Reading mutations in a minibinder against a phage-related protein

The starting design was a helical minibinder of 91 residues, and modelling could not settle how it sat on its target, a phage-related protein from bacteria. All structures and binding outcomes described here were computed, and none was measured.

Target sequence: MLVIRNIRADSLTNVPKKVQSDKGDVFIKQFKLNCVFYRQASGDEPVRAWLKALKPESDKKIVGADILAVQWGWPLGLPLVDHLGGGLWEIRSKLENRIARVLFALEKGEMVLLHGFIKKTQKTPQRELEVAKDRLSKLRGSK

Starting design: DRDLNELQADSFVGLVEDVQRRVERARSAGVDPARLQEFHAEIEIMRRGGGASAAQLRRARELARELIRQAEREGLEVVKQRLENILLALQ

The predicted pose of the binder on its target:
């Protein structure tokens, strides 16, 4: 739900938030989902690294905007998001000349980015799914 | 998160600029360049201000819907999809 309104206090779903700024009635749309990067035991964050390495910059911006759209518009389905089962979701980005996928889970109300990759076919390869499933299992087991 | 914030700060402006480049490459007069420039300006104002008023959001949605209809009539599927993703985020 869009929570920015023409009243100075704005509603995020059911919680208004005053953006403040000295720009009068400017309000920030609040996310339906906070987004975090999955972190390995080593401290590495593979999706952060993947996004930073993604070229060209125009493709990186497309992926970033699609992540943002999911955060603001959740819940969502096709064509942008597909539910893969087992708590795993897929953001489906059409880049300039390629297809990108970002696999994520919802944990404690957060969108945890588990795995990003470029695909050469319409189907997500089983190997990429296994990476994300393994990371999700580790995330859930780290209590 | 700083890296995520940096990625997202320019993302919608970047999508509109991608749309502009694609419309220009297609030489499509059916996607109105003045409307597209107006849309770019609205998204840029929201980016610089860190948010949007209800009136700004209504205007941006109106522009997005009109540009989507134009892109559909022109058969510019990627342009249409980019605009639809922005419109989704503006709701």
């Amino acid at each position: 739900m869009l929570v920015i309104r023409n009243i100075r206090a704005d509603s995020l779903t059911n919680v208004p938030k005053k953006v403040q700024s000295d720009k009068g009635d400017v309000f920030i749309k609040q996310f339906k989902l906070n987004c975090v990067f999955y972190r390995q035991a080593s401290g590495d964050e593979p999706v952060r690294a993947w996004l930073k390495a993604l070229k060209p910059e125009s493709d990186k911006k497309i992926v970033g905007a699609d992540i943002l759209a999911v955060q603001w518009g959740w819940p969502l389905g096709l064509p942008l998001v597909d539910h893969l089962g087992g708590g795993l979701w897929e953001i489906r980005s059409k880049l300039e000349n390629r297809i990108a996928r970002v696999l994520f889970a919802l944990e404690k109300g957060e969108m945890v980015l588990l795995h990003g990759f470029i695909k050469k076919t319409q189907k997500t390869p089983q190997r990429e799914l296994e990476v994300a499933k393994d990371r999700l299992s580790k995330l859930r087991g780290s209590k | 998160d700083r890296d995520l914030n940096e990625l997202q700060a320019d993302s919608f402006v970047g999508l509109v600029e991608d749309v502009q480049r694609r419309v220009e490459r297609a030489r499509s007069a059916g996607v109105d360049p003045a409307r597209l420039q107006e849309f770019h300006a609205e998204i840029e104002i929201m980016r610089r201000g860190g948010g949007a008023s209800a009136a700004q959001l209504r205007r941006a949605r109106e522009l997005a819907r009109e540009l989507i209809r134009q892109a559909e009539r022109e058969g510019l599927e990627v342009v249409k999809q980019r605009l639809e993703n922005i419109l989704l985020a503006l709701q």

Each variant was built on the template, meaning the best design up to that point, and was compared with it. Mutations always refer to the binder.

1. Here A89E lowered predicted binding. It replaced a small alanine in helix 4 with a longer, negatively charged glutamate. Neither version had a reliable placement on the target, so no contact could explain the loss, and the starting design remained the template.

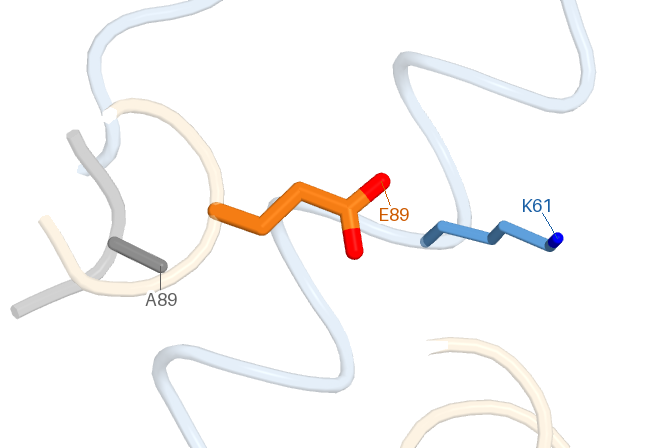
A89E near target K61, with the old binder laid onto the new pose, the old side chain gray, the new one orange and the target residue blue. Throughout, dashed lines are the polar contacts of just the one model drawn; the description keeps to bonds found in a majority of the models.

2. The predicted effect of R21Y on binding, judged against the template, was a reduction. Helix 1 traded a flexible positive side chain for an aromatic ring. The binder's position stayed uncertain, leaving the cause open, and the arginine was retained.

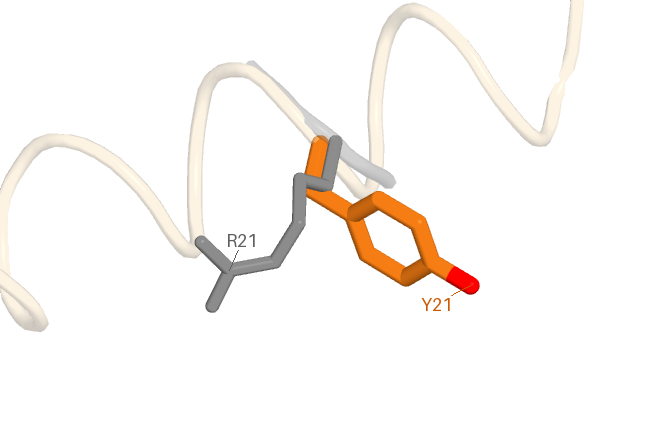
R21Y, with the old binder laid onto the new pose and no target residue near enough to draw.

3. R22M+L57A was classed as reducing predicted affinity. The pair removed a charge from helix 1 and shortened a hydrophobic side chain in helix 3. With no dependable complex and no separate test of either mutation, the loss could not be assigned, and both were dropped.

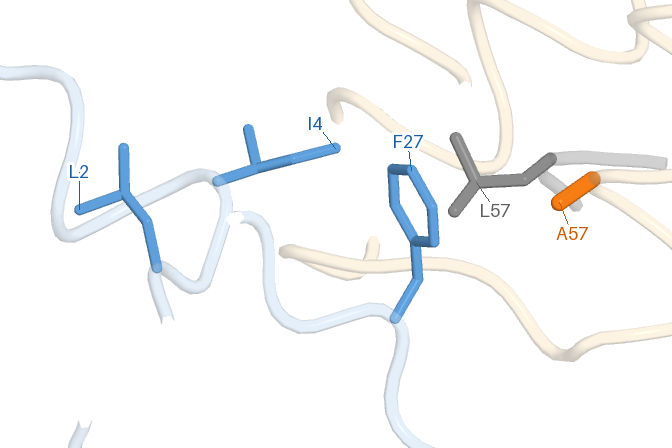
L57A with target L2, I4 and F27.

4. In the computational screen, R82L was predicted to weaken binding. Leucine took away the charge and hydrogen-bond donors of this helix 4 side chain. The binding mode was still unresolved, so no lost partner could be identified, and the template was unchanged.

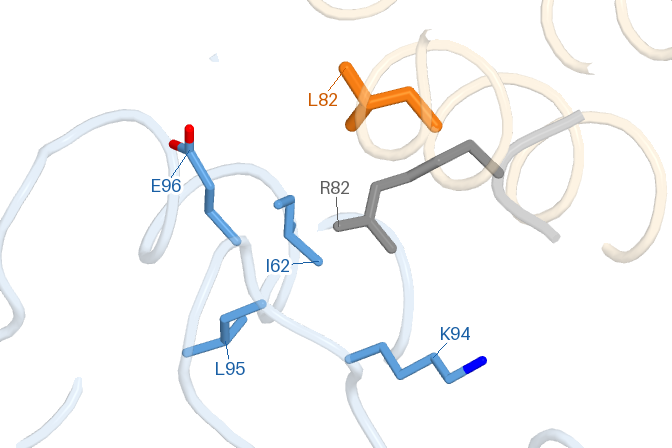
R82L with target I62, K94, L95 and E96.

5. Here L88E lowered modelled binding. It put a carboxylate, which is costly to bury, in place of a hydrophobic side chain in helix 4. Whether burial mattered could not be told from such uncertain complexes. Leucine stayed.

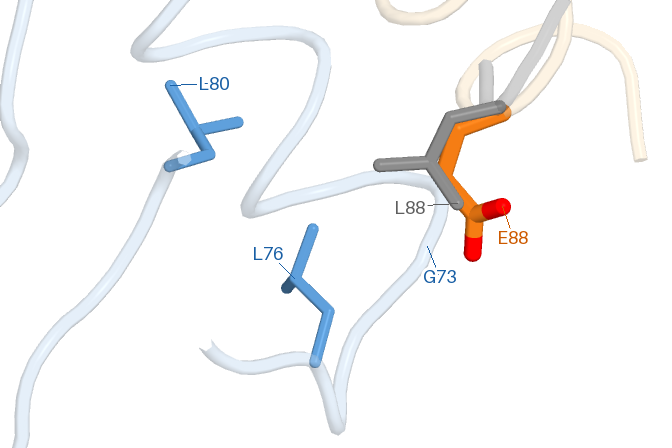
L88E with target G73, L76 and L80.

6. Judged against the template, the effect of S11E was a reduction in predicted binding. A small polar residue in helix 1 became larger and negative. Again the binder found no clear seat that could explain the result, and serine was kept.

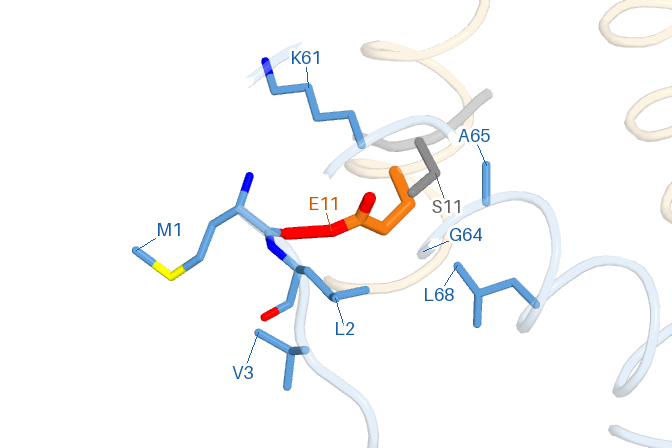
S11E with target residues including K61, G64, A65 and L68.

7. A9R was classed as enhancing predicted affinity. The binder now had a placement clear enough to interpret, although the new arginine in helix 1 made no consistent contact with the target. Its benefit may have been indirect, since its contacts did not explain it. This variant became the template.

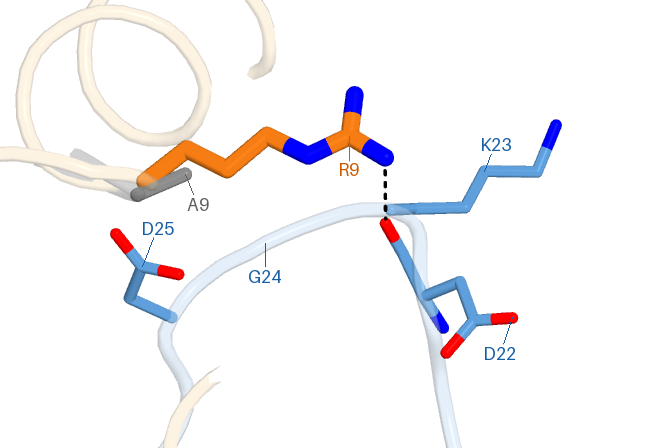
A9R with target D22, K23, G24 and D25.

8. In the screen, D3W was predicted to strengthen binding greatly. The aspartate in helix 1 had lain against target R48 and K52 and formed salt bridges with them. Tryptophan gave up those bridges but still rested on both residues, and it also reached target F37 and L51. The binder shifted, bringing its N5 into a hydrogen bond with target N14 and its L7 against target K61. The broad indole ring probably suited this patch because it could cover hydrophobic residues along with the carbon stems of arginine and lysine. D3W was carried forward.

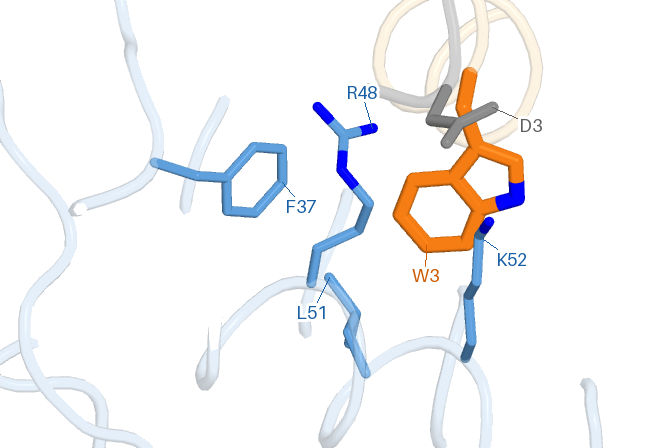
D3W with target F37, R48, L51 and K52.

9. Here R47W lowered predicted binding. The arginine in helix 2 had no regular partner on the target, whereas tryptophan settled against target W72. The binder moved, however, and lost the hydrogen bond from its N5 to target N14, the packing of its N85 on target L80 and a backbone hydrogen bond from its Q91 to target K29. The new aromatic contact apparently did not repay those losses, and the mutation was discarded.

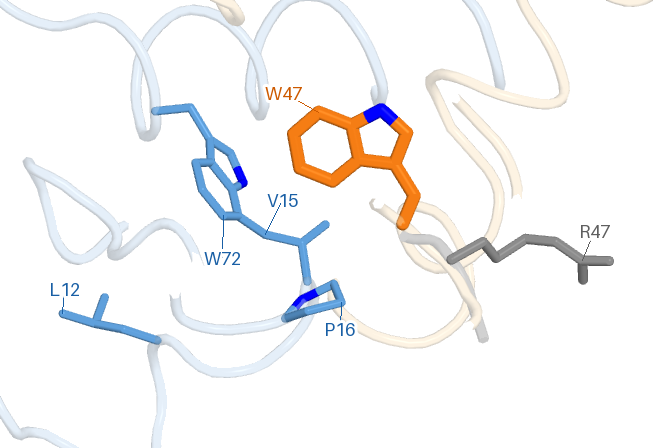
R47W with target L12, V15, P16 and W72.

10. The computed effect of R22Y on binding was a large reduction. The arginine in helix 1 had formed a salt bridge with target E96, while the neutral tyrosine found no lasting contact. As the binder repositioned, its R82 lost a hydrogen bond to the backbone of target K94, and its A89 moved from target W72 to A69. This suggested that the charge pair helped hold the binder against that target loop. Arginine stayed.

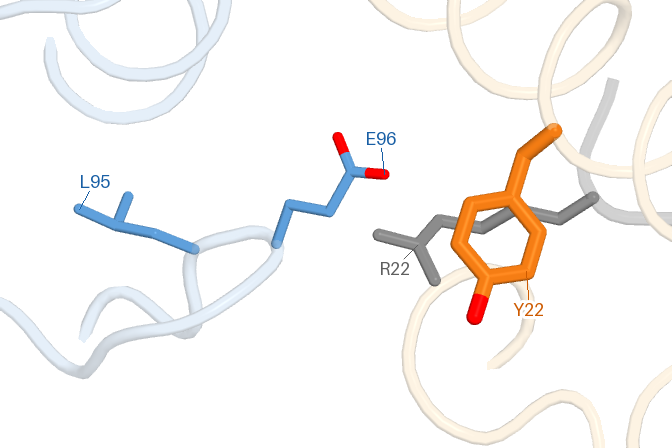
R22Y with target L95 and E96.

11. R48Q was classed as about neutral for predicted affinity. Neither arginine nor glutamine at this helix 2 position engaged the target consistently. Binder Q8 gained packing and a hydrogen bond with target N14, but these brought no clear advantage, and the template stood.

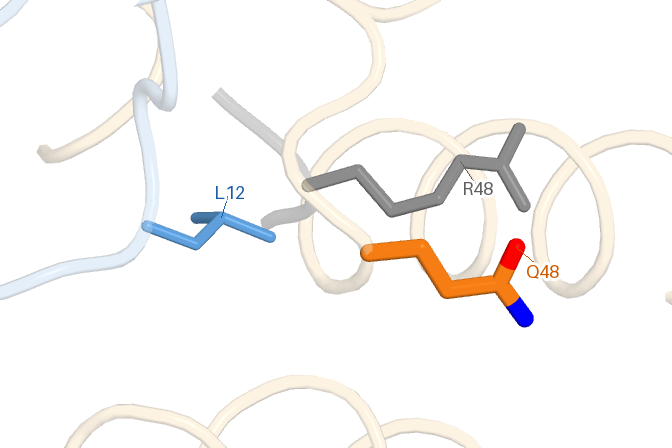
R48Q with target L12.

12. In the screen, N5R+F12L was predicted to strengthen binding. Both mutations lay in helix 1. At position 5, asparagine's hydrogen bond and packing with target N14 gave way to arginine resting on target V15. At position 12, phenylalanine had touched target A65 and L68, and the smaller leucine kept only L68. Binder A89 also left target W72 for L68. Leucine may have fitted more easily against the target helix, but neither mutation was tested alone. Both entered the template.

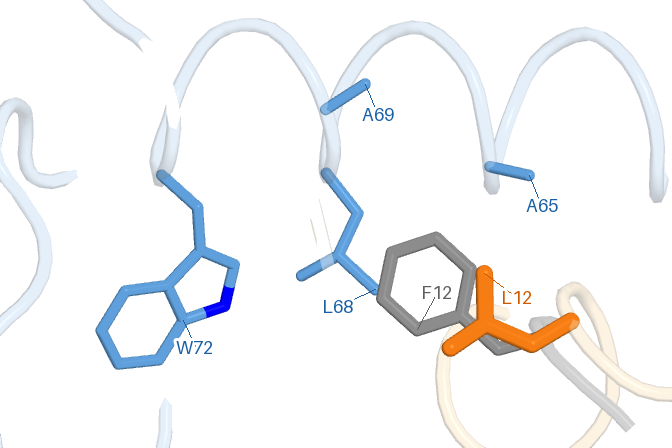
F12L with target A65, L68, A69 and W72.

13. Here D1E+L15D sharply lowered predicted binding. At the binder's N-terminus, glutamate preserved the salt bridge with target R48 but lost aspartate's packing against target T13 and F37. In helix 1, leucine 15 had covered target I62 and A65, and its replacement put a negative charge close to target D66. The binder shifted, and although its V78 reached target K94, its R5 left target V15 and its A52 lost backbone hydrogen bonds with target K18 and Q20. Charge repulsion was a plausible contributor, though D1E could have shared the blame. Neither was kept.

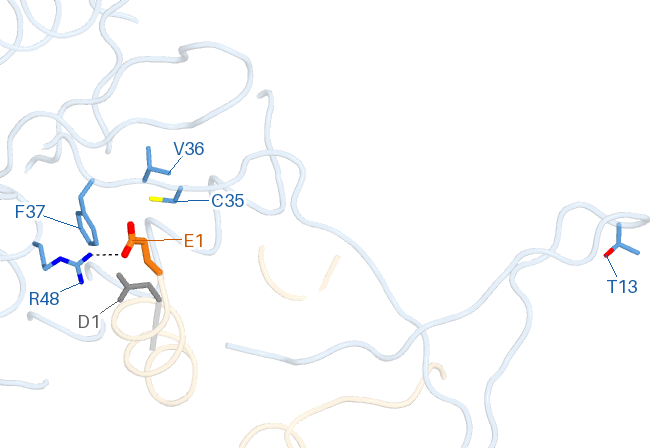
D1E with target T13, C35, V36, F37 and R48.

14. Relative to the template, the effect of L15W+R58L was a large reduction in expected binding. Tryptophan in helix 1 met target A65 and A69, where leucine had met I62 and A65. In helix 3, removing arginine broke a salt bridge with target D22. In the altered pose binder A89 regained target W72, but binder R5, S11 and L12 parted from target V15, K61 and L68, respectively. The bulky ring may have displaced helix 1, the missing salt bridge may have mattered, or both. The pair was set aside.

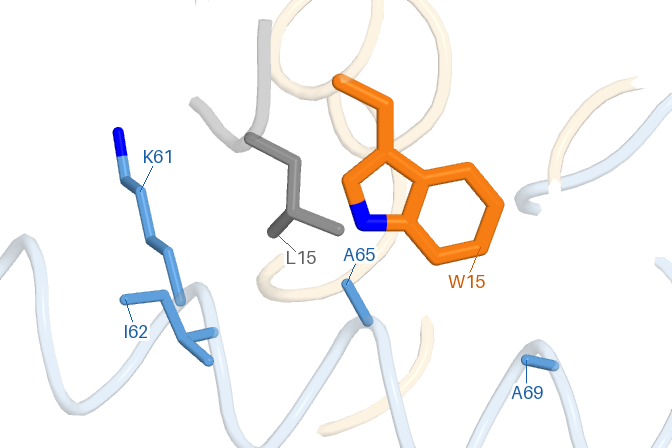
L15W with target K61, I62, A65 and A69.

15. N85L was classed as strongly reducing predicted affinity. The asparagine in helix 4 had hydrogen-bonded to target D66 while leaning on target L80. Leucine, similar in size but unable to make that bond, only grazed target D66, A69 and L80. The binder moved, separating its R5 from target V15, its L12 from target L68 and its A52 backbone from that of target K18. The amide probably helped fix the binder's alignment, and it was retained.

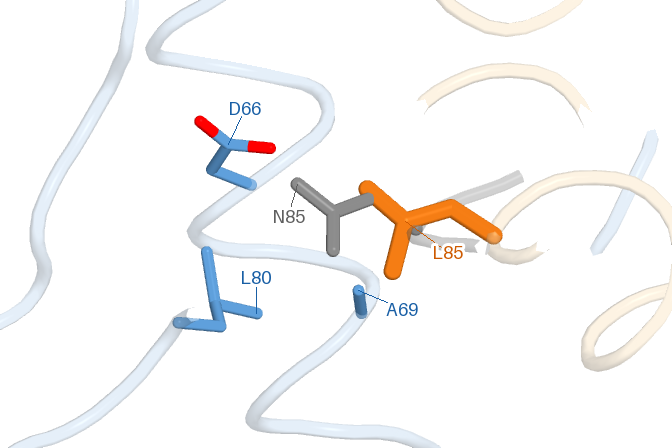
N85L with target D66, A69 and L80.

16. In the screen, W3S+A52G was predicted to weaken binding greatly. Serine in helix 1 offered a hydrogen bond to target R48 in place of tryptophan's broad contact with target F37, R48, L51 and K52. In a binder loop, alanine 52 had paired its backbone with target K18 and Q20, whereas the more flexible glycine merely brushed target K23, G24, D25 and F27. With the accompanying shift, binder S11 gained a hydrogen bond to the backbone of target A65, but binder Q8 and A54 lost theirs to the backbones of target G64 and Q20. Given variant 8, losing the indole was a likely cause, though glycine's share was unknown. The template stood.

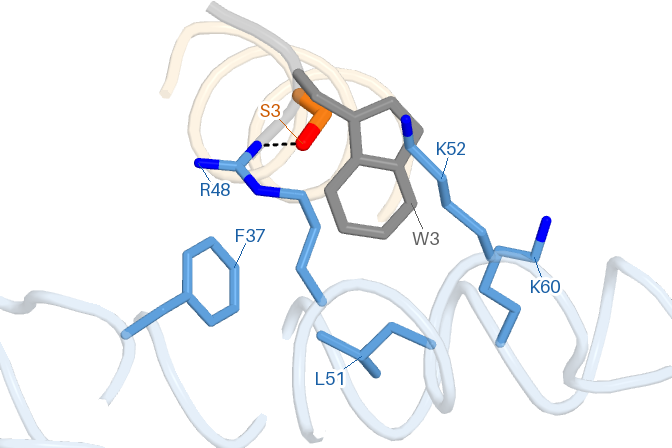
W3S with target F37, R48, L51, K52 and K60.

17. Here L15A raised predicted binding. Alanine in helix 1 hardly reached target I62 and A65, against which leucine had packed. Other binder residues gained contact, however: S11 with target G64, D18 with target I62 and V78 with target K94. Binder A52 lost its backbone hydrogen bond with target Q20. A small, uncharged side chain may have let the surrounding surfaces close together, a reading consistent with the losses in the paired variants containing aspartate or tryptophan here. L15A was carried forward.

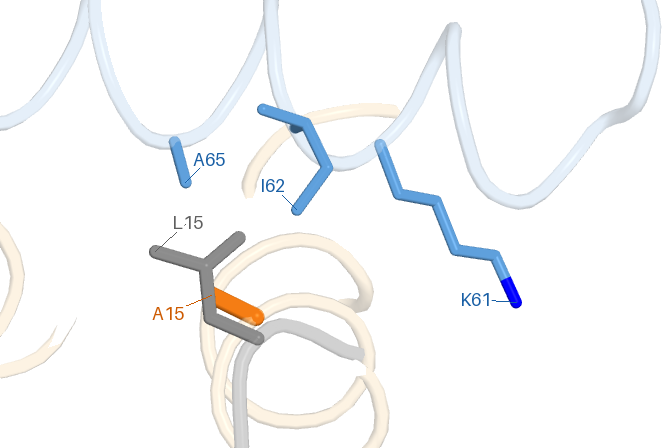
L15A with target K61, I62 and A65.

18. The predicted effect of A52D on binding, judged against the new template, was roughly neutral. This loop alanine no longer held a steady contact with the target, and aspartate made none either, which probably explained the tolerance for a charge. The mutation was not adopted.

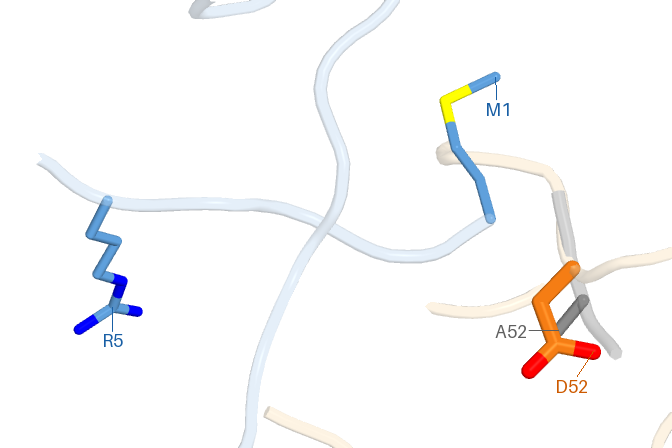
A52D with target M1 and R5.

19. A29S was classed as about neutral for predicted affinity. Neither alanine nor serine at this loop position had a persistent target partner. Elsewhere, binder R61 came near the likewise positive target K29, with no evident overall penalty. The template was kept.

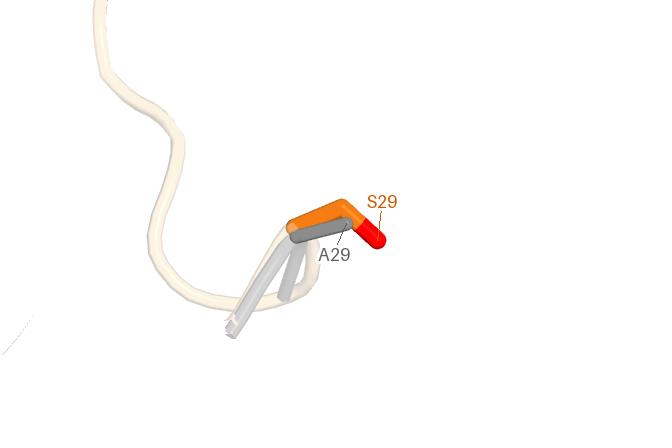
A29S, with no target residue near enough to draw.

The best design overall was variant 17, which carried D3W+N5R+A9R+F12L+L15A. It was predicted to bind far better than the starting design, and its interface was modelled with confidence.

Final design: DRWLRELQRDSLVGAVEDVQRRVERARSAGVDPARLQEFHAEIEIMRRGGGASAAQLRRARELARELIRQAEREGLEVVKQRLENILLALQ

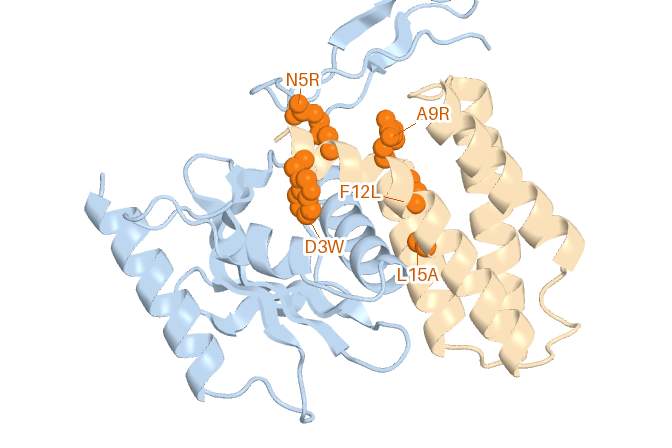
The whole final complex, with the target pale blue, the binder pale orange and the side chains that differ from the start shown as orange spheres.

The predictions favored a binder that met this target with helices 1 and 4. The clearest gain came from a large aromatic side chain at binder position 3, covering target F37, R48, L51 and K52. Beside it in the final model, binder D1 paired with target R48 and binder L4 lay on target C35 and F37. Further along, binder L7 and L12 packed against target K60 and L68, while the polar binder Q8 and S11 hydrogen-bonded to the backbone of the same target helix. Position 15 did best with a small alanine.

Around the target loop from K94 to E96, the predictions favored positive side chains. Binder R21 and R25 formed salt bridges with target E96 in the final model, and binder R22 and R82 donated hydrogen bonds to the loop's backbone. In helix 4, position 85 was best served by a hydrogen-bond donor for target D66, with binder V78, Q81, L88 and A89 supplying packing on either side.

The changes to avoid, by these predictions, were stripping the arginines that faced that loop, making position 85 hydrophobic, and placing glutamate at positions 11, 88 or 89, although several of those results came before the binder had a clear pose. Bulk or negative charge at position 15 also looked unfavorable, on the evidence of paired mutations. Reaching for target W72 with a tryptophan in helix 2 was disfavored as well, probably because it disturbed contacts already in place.